Designing a nanobody against nucleoside 2-deoxyribosyltransferase

The target is nucleoside 2-deoxyribosyltransferase: MPIFYPPQKIQLSQNQKTIFLAGSIDMGNAIDWQQEIIDSFKENQSLYFLNPRRKDWDSSWEQTIENTHFNEQVIWELDALEMADLIVFYFAPTSQAPISLLELGLFARNKNVIVCCPTGYWRKGNVDIVCQRFGVQQVESLEELIKEIQNTFS

The starting nanobody, numbered sequentially rather than by an antibody scheme, is: QVQLVESGGGLVQAGGSLRLSCAVSGRTFSTLVMGWFRQAPGKEREFVAGISATGIVTYVADSAKGRFTISRDNAKNSVYLQMDSLKPEDTALYYCAAGVSPNLKLIANPNAYDYWGQGTQVTVSS

Every structure and effect on binding described here comes from computation, not experiment.

Each mutant is compared with the template, the best design so far, which at first is the starting nanobody. Y59Q/L104N changes Tyr59 in CDR2, which packs on target Leu12, Ser13, Gln14 and Met83, and Leu104 in CDR3, which packs on target Asp79, Glu82 and Met83. With both changes in place, predicted binding falls. Gln59 keeps only Ser13 and Gln14, while Asn104 stays against Glu82 and Met83 and hydrogen-bonds to the Asp79 backbone. Polar amides probably cover this partly nonpolar surface less well, though the pair cannot show which change is responsible.

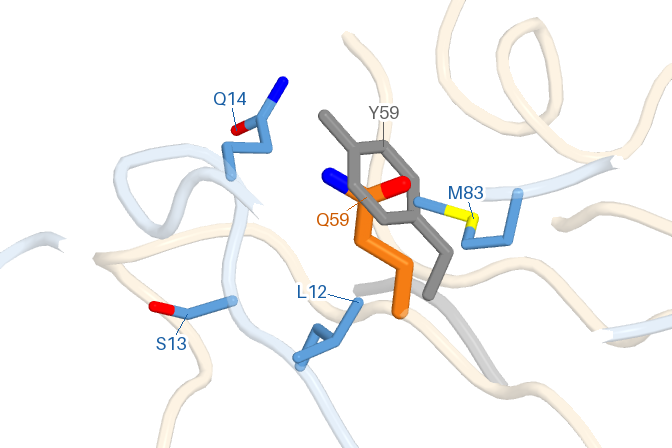
Y59Q beside target Leu12, Ser13, Gln14 and Met83, with the old side chain gray, the new one orange and target residues blue. Here and below, any dashes link polar atoms that lie close in one sampled model; the text follows the consensus of the predictions, so the two can differ.

I107G removes a CDR3 side chain that packs on target Met83. This mutant is classed as preserving predicted affinity, and the template stays. Gly107 makes no steady contact, and the hydrogen bonds from binder Ser52 to target Asp79 and from binder Asp62 to target Asn15 disappear. The isoleucine seems to contribute little.

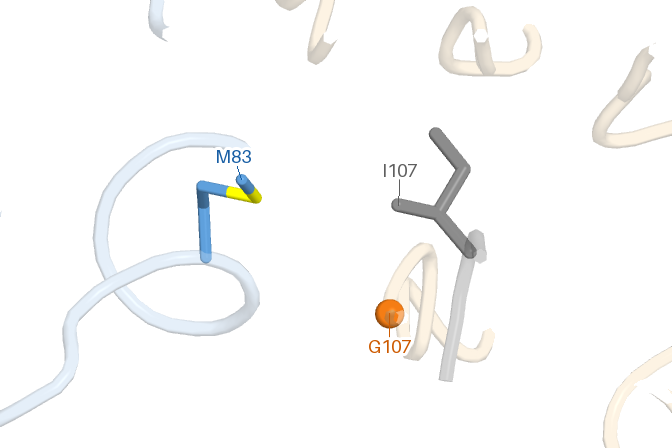
I107G beside target Met83.

K105R replaces a CDR3 lysine that packs on target Met83 and forms a salt bridge with Asp85. The mutant shows improved predicted binding and becomes the template. Arg105 keeps both interactions, packs on Asp85 as well, and gains a backbone-to-backbone hydrogen bond with target Glu82. The broad guanidinium group may seat the loop better while preserving its charge.

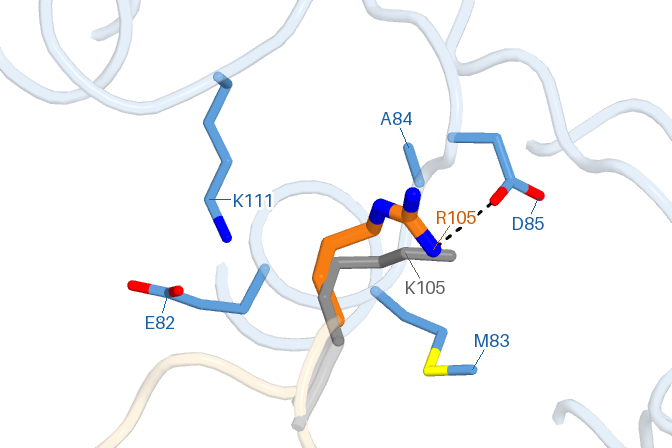
K105R among target Glu82, Met83, Ala84, Asp85 and Lys111.

V57A/P102R changes Val57 in CDR2, which packs on target Ile10, Asp79 and Met83, and Pro102 in CDR3, which only grazes Glu82. Once these changes are made, the nanobody is expected to bind far more loosely. No reliable pose emerges, so new contacts cannot be read. Alanine may leave a hollow between target strand and helix, or losing proline may loosen CDR3.

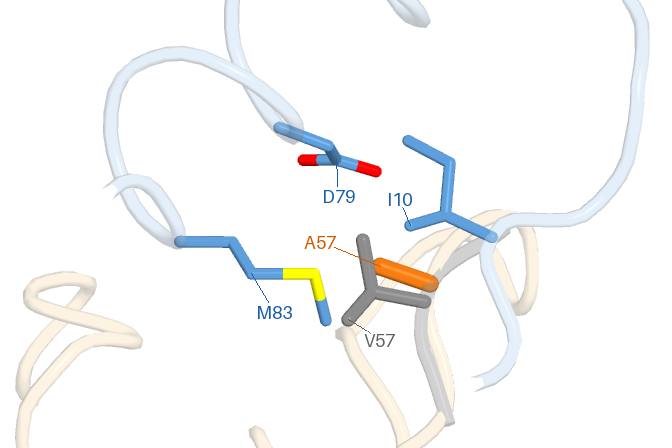
V57A beside target Ile10, Asp79 and Met83.

V33N/G99S changes Val33 in CDR1 and Gly99 in CDR3, neither in steady contact with the target. According to the prediction, this mutant binds better than the template, and both changes are carried forward. Asn33 and Ser99 make no steady contact either, so the contacts do not explain the gain. An effect on loop shape is possible.

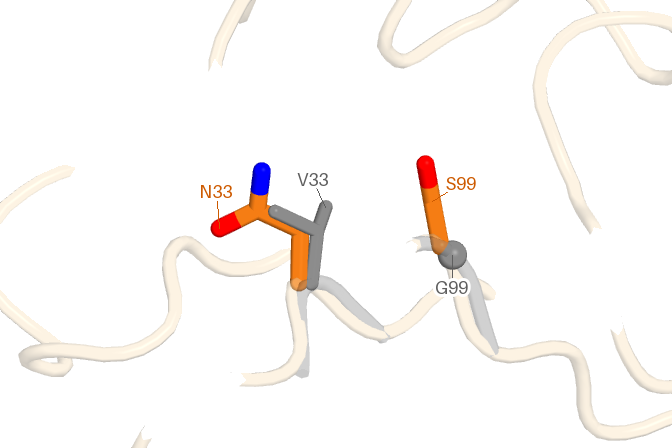
V33N/G99S, with no target residue near enough to draw.

Y59Q now appears alone, replacing the ring that lies on target Leu12, Ser13, Gln14 and Met83. The result is weaker predicted binding. Gln59 again loses Leu12 and Met83, and binder Asp62 loses a backbone hydrogen bond to target Gln14; new packing of binder Phe47 on Gln14 does not compensate. The ring probably helps by spanning target strand and helix together.

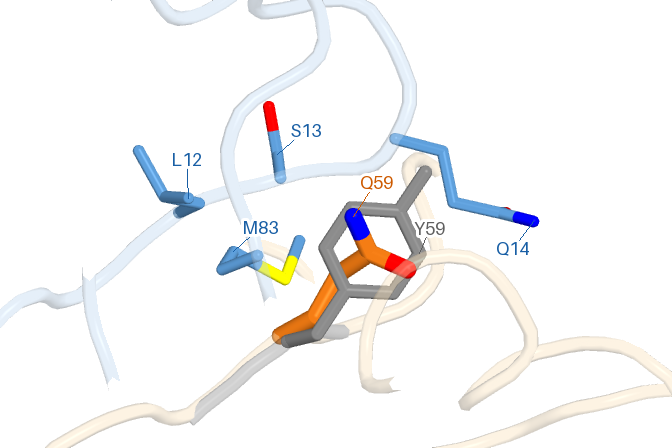
Y59Q beside target Leu12, Ser13, Gln14 and Met83.

V57D/R105K changes Val57, which rests on target Ile10, Asp79 and Met83, and Arg105, which packs on Met83 and Asp85 and bonds to the Glu82 backbone. With these changes in place, predicted binding falls steeply, and no pose can be trusted. Lysine at 105 was less favorable before but allowed a defined complex. Suspicion therefore falls mainly on Asp57, which would put a negative charge among nonpolar side chains and next to Asp79.

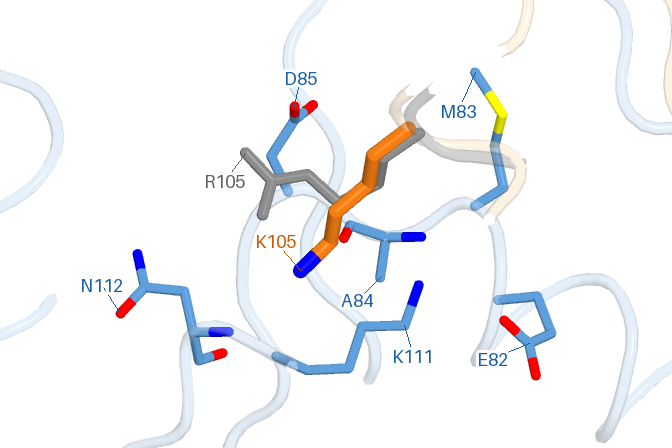
R105K, laid onto the earlier design's pose, among target Glu82, Met83, Ala84, Asp85, Lys111 and Asn112.

L104S shrinks the leucine that packs on target Asp79, Glu82 and Met83 and now also shares a backbone hydrogen bond with Glu82. This mutant is rated as greatly lowering predicted affinity. Ser104 scarcely reaches those residues, and binder Ser52, Tyr59 and Val60 also lose contacts. Leucine likely anchors CDR3 on the helix in a way that a small polar group cannot.

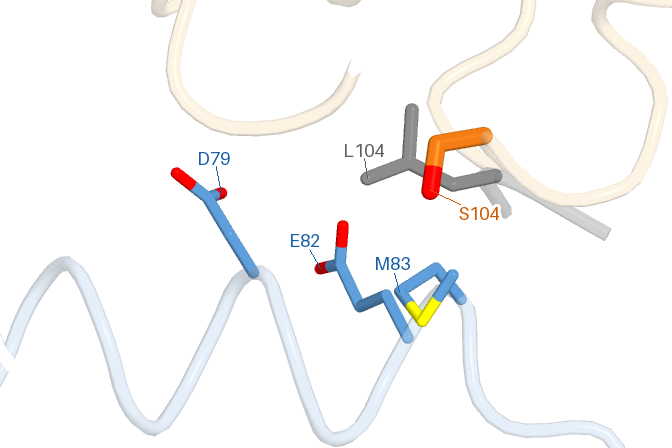
L104S beside target Asp79, Glu82 and Met83.

N103D/I107F changes two CDR3 residues: Asn103, which hydrogen-bonds to target Lys111, and Ile107, which by now only brushes Met83. The mutant shows improved binding in the model and becomes the template. Asp103 forms a salt bridge with Lys111, and Phe107 packs on Met83. Binder Arg105 gains packing on Lys111 and a hydrogen bond to the backbone of target Asn110. These gains apparently outweigh the like charges now close together, Asp103 near Glu82 and Arg105 near Lys111, but neither change can take the credit alone.

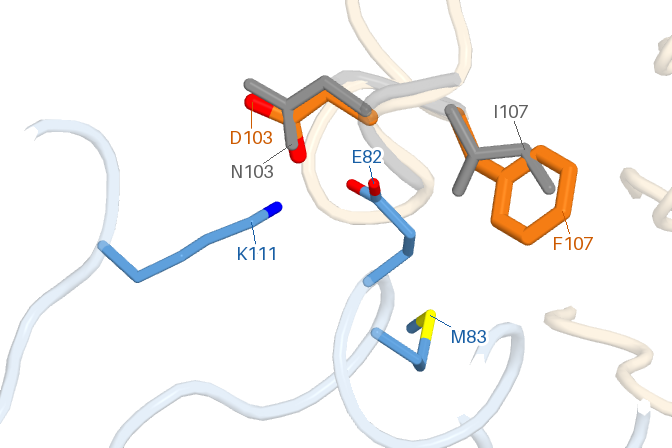
N103D/I107F beside target Glu82, Met83 and Lys111.

I56V/Y59K changes Ile56 in CDR2, which pairs its backbone with target Ile10 and packs on Ile10, Ile75 and Trp76, along with Tyr59, the ring over target residues 12 to 14 and Met83. Once both are introduced, the nanobody is predicted to bind more loosely. Val56 keeps the backbone bond but exchanges Ile75 for Asp79, and Lys59 loses Ser13. Either the shorter branch or the missing ring could reduce the surface buried.

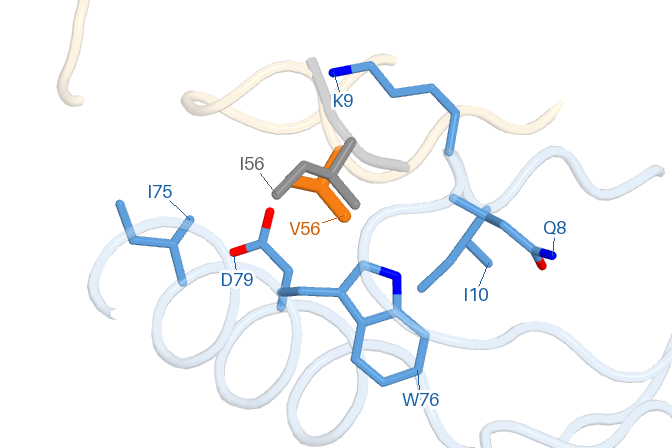
I56V among target Gln8, Lys9, Ile10, Ile75, Trp76 and Asp79.

L104F enlarges the leucine seated on target Asp79, Glu82 and Met83. According to the prediction, this mutant binds far worse than the template. Phe104 touches the same residues but loses the backbone bond to Glu82, and binder Arg105 and Phe107 both leave Met83. The ring probably displaces the loop, suggesting that hydrophobicity alone is not enough here.

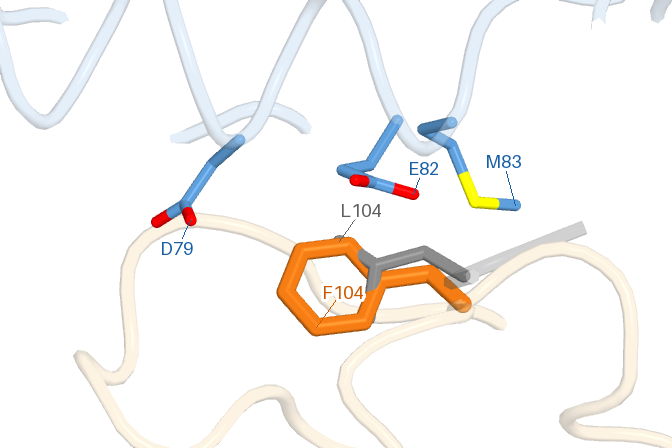
L104F beside target Asp79, Glu82 and Met83.

V57A/L104P changes two residues that both pack on target Asp79 and Met83, with Val57 also reaching Ile10 and Leu104 reaching Glu82. Here the outcome is much weaker predicted binding. Ala57 retains only Met83, while Pro104 loses Asp79 and the backbone bond to Glu82. Both side chains are smaller, and proline has no amide hydrogen to donate, so packing and loop geometry may suffer together.

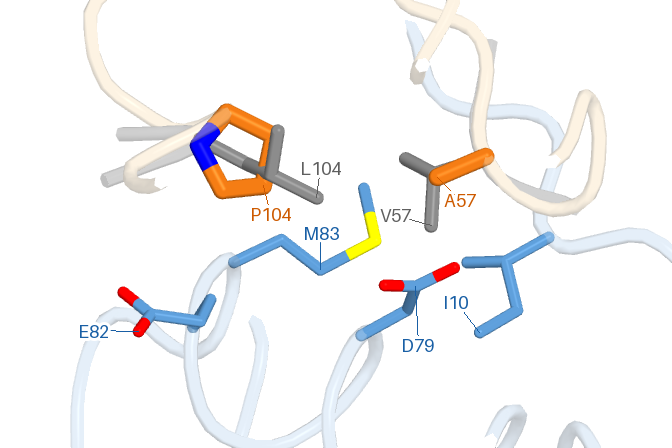
V57A/L104P beside target Ile10, Asp79, Glu82 and Met83.

T58M/P102K changes Thr58 in CDR2, whose backbone hydrogen-bonds to target Ile10 and Leu12, and Pro102, at the fringe of Glu82. With this pair in place, computed binding falls. Met58 keeps the backbone bonds and adds packing on target Lys9 and Gln11, while Lys102 stays marginal. The contacts do not account for the decline. Threonine's preference for strands or proline's rigidity may be what is missed.

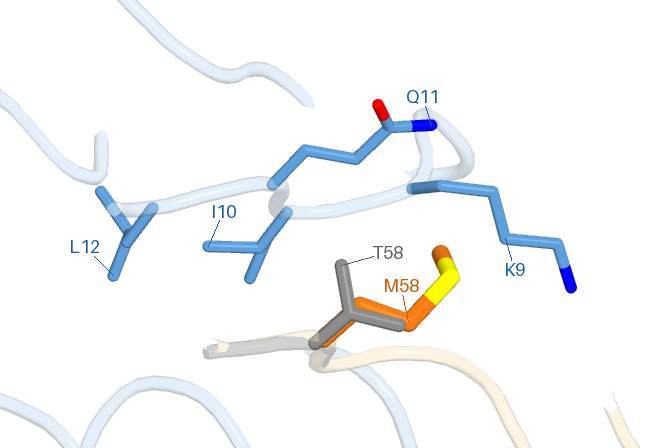
T58M beside target Lys9, Ile10, Gln11 and Leu12.

L104M/F107P changes Leu104, on target Asp79, Glu82 and Met83, and Phe107, on Met83. The mutant is classed as strongly lowering predicted affinity. Met104 touches only Met83 and loses the backbone bond to Glu82, and Pro107 makes no steady contact. Flexible methionine may fill leucine's place poorly, although proline could also distort the loop.

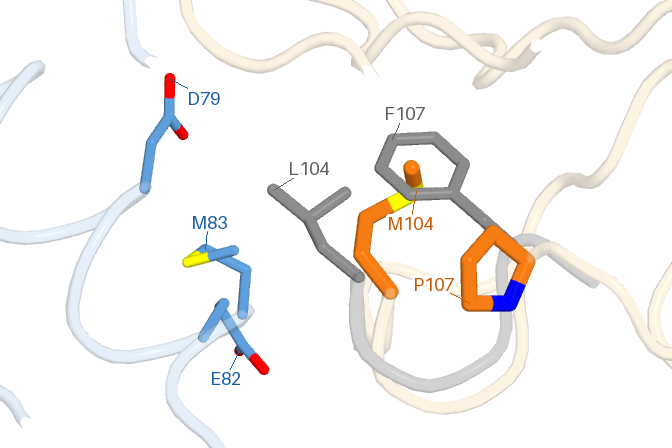
L104M/F107P beside target Asp79, Glu82 and Met83.

T58R/L104I changes Thr58, paired with the target strand at Ile10 and Leu12, and Leu104, lodged against the helix at Asp79, Glu82 and Met83. The mutant shows greatly reduced predicted binding and yields no dependable pose. Isoleucine branches closer to the backbone than leucine and may fit badly, but Arg58 could equally disturb the strand pairing.

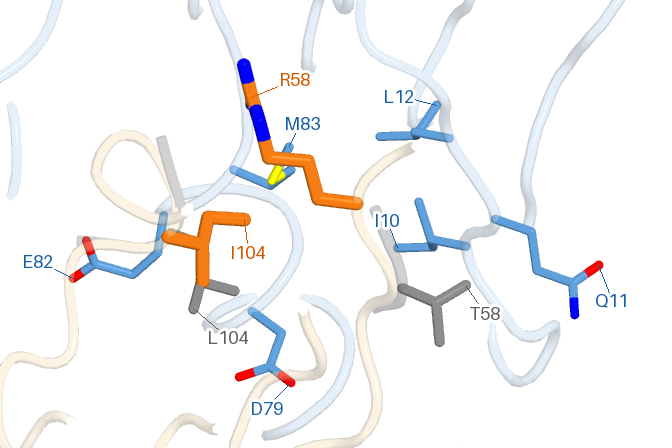
T58R/L104I, laid onto the earlier design's pose, beside target Ile10, Gln11, Leu12, Asp79, Glu82 and Met83.

S52N/R105P changes Ser52 in CDR2, which hydrogen-bonds to target Asp79, and Arg105, which now packs on Met83, Ala84 and Lys111 and bonds to the backbones of Glu82 and Asn110. Once these changes are made, the nanobody is expected to bind far more loosely. Asn52 keeps the bond to Asp79, but Pro105 has no steady contact, and the salt bridge from binder Asp103 to Lys111 disappears. This pattern points to the loss of arginine as the likelier cause.

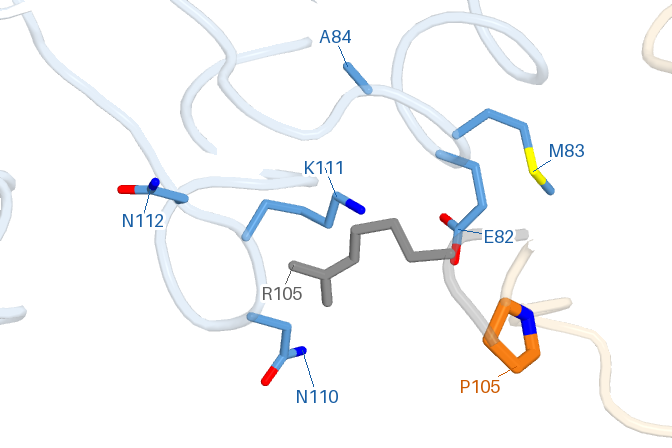
R105P among target Glu82, Met83, Ala84, Asn110, Lys111 and Asn112.

S52A/R105W changes the same positions, the serine bonded to target Asp79 and the arginine stretching from Glu82 to Lys111. According to the prediction, this mutant binds far worse than the template. Ala52, lacking a hydroxyl, hardly meets Asp79. Trp105 packs only on Lys111, and binder Leu104 loses its backbone bond to Glu82. Aromatic bulk seems a poor substitute for arginine's reach and hydrogen bonding, though the lost hydroxyl may share the blame.

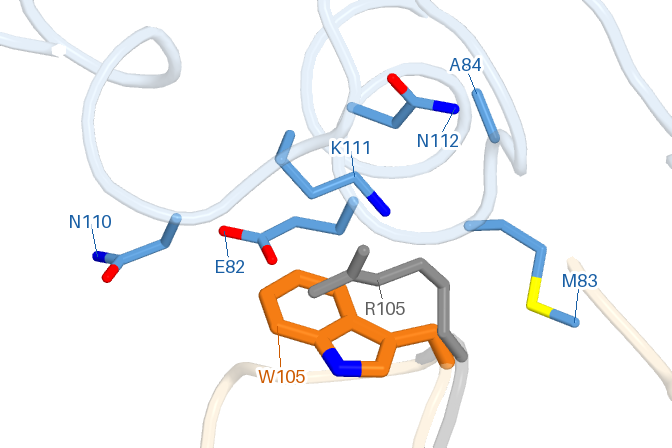
R105W among target Glu82, Met83, Ala84, Asn110, Lys111 and Asn112.

The best design carries V33N/G99S/N103D/K105R/I107F and is predicted to bind far better than the starting nanobody, with a confidently modelled interface. Its sequence is: QVQLVESGGGLVQAGGSLRLSCAVSGRTFSTLNMGWFRQAPGKEREFVAGISATGIVTYVADSAKGRFTISRDNAKNSVYLQMDSLKPEDTALYYCAASVSPDLRLFANPNAYDYWGQGTQVTVSS

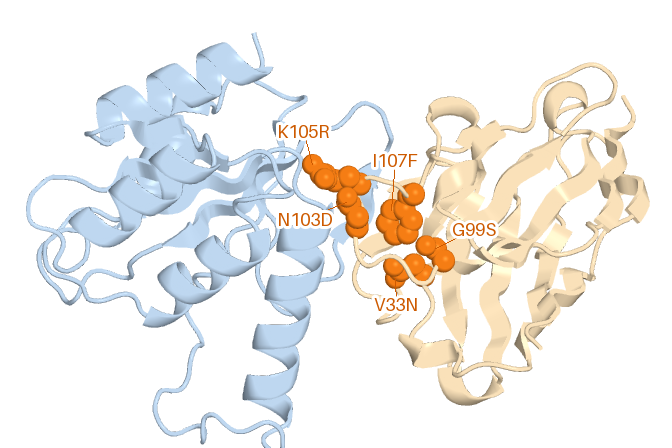
The final complex, with the target pale blue, the binder pale orange and side chains that differ from the start shown as orange spheres.

The predictions favor a binder that pairs its backbone with the target from Ile10 to Gln14, through Ile56, Thr58 and Val60, while covering the helix from Ile75 to Met83. On the binder, they favor branched nonpolar side chains at 56 and 57, tyrosine at 59, and small hydrogen-bonding groups at 52 and 54 facing target Asp79. In CDR3 they favor leucine at 104 and arginine at 105, both bonded to the target's Glu82 backbone. Asp103, facing target Lys111, and Phe107, on Met83, are favored as a pair, as are Asn33 and Ser99 away from the contact surface.

The clearest things to avoid are a smaller polar or larger aromatic residue at 104 and glutamine at 59. Shrinking or charging Val57, replacing Thr58 or Pro102, and putting proline or tryptophan at 105 are also disfavored, though only on the evidence of combined changes.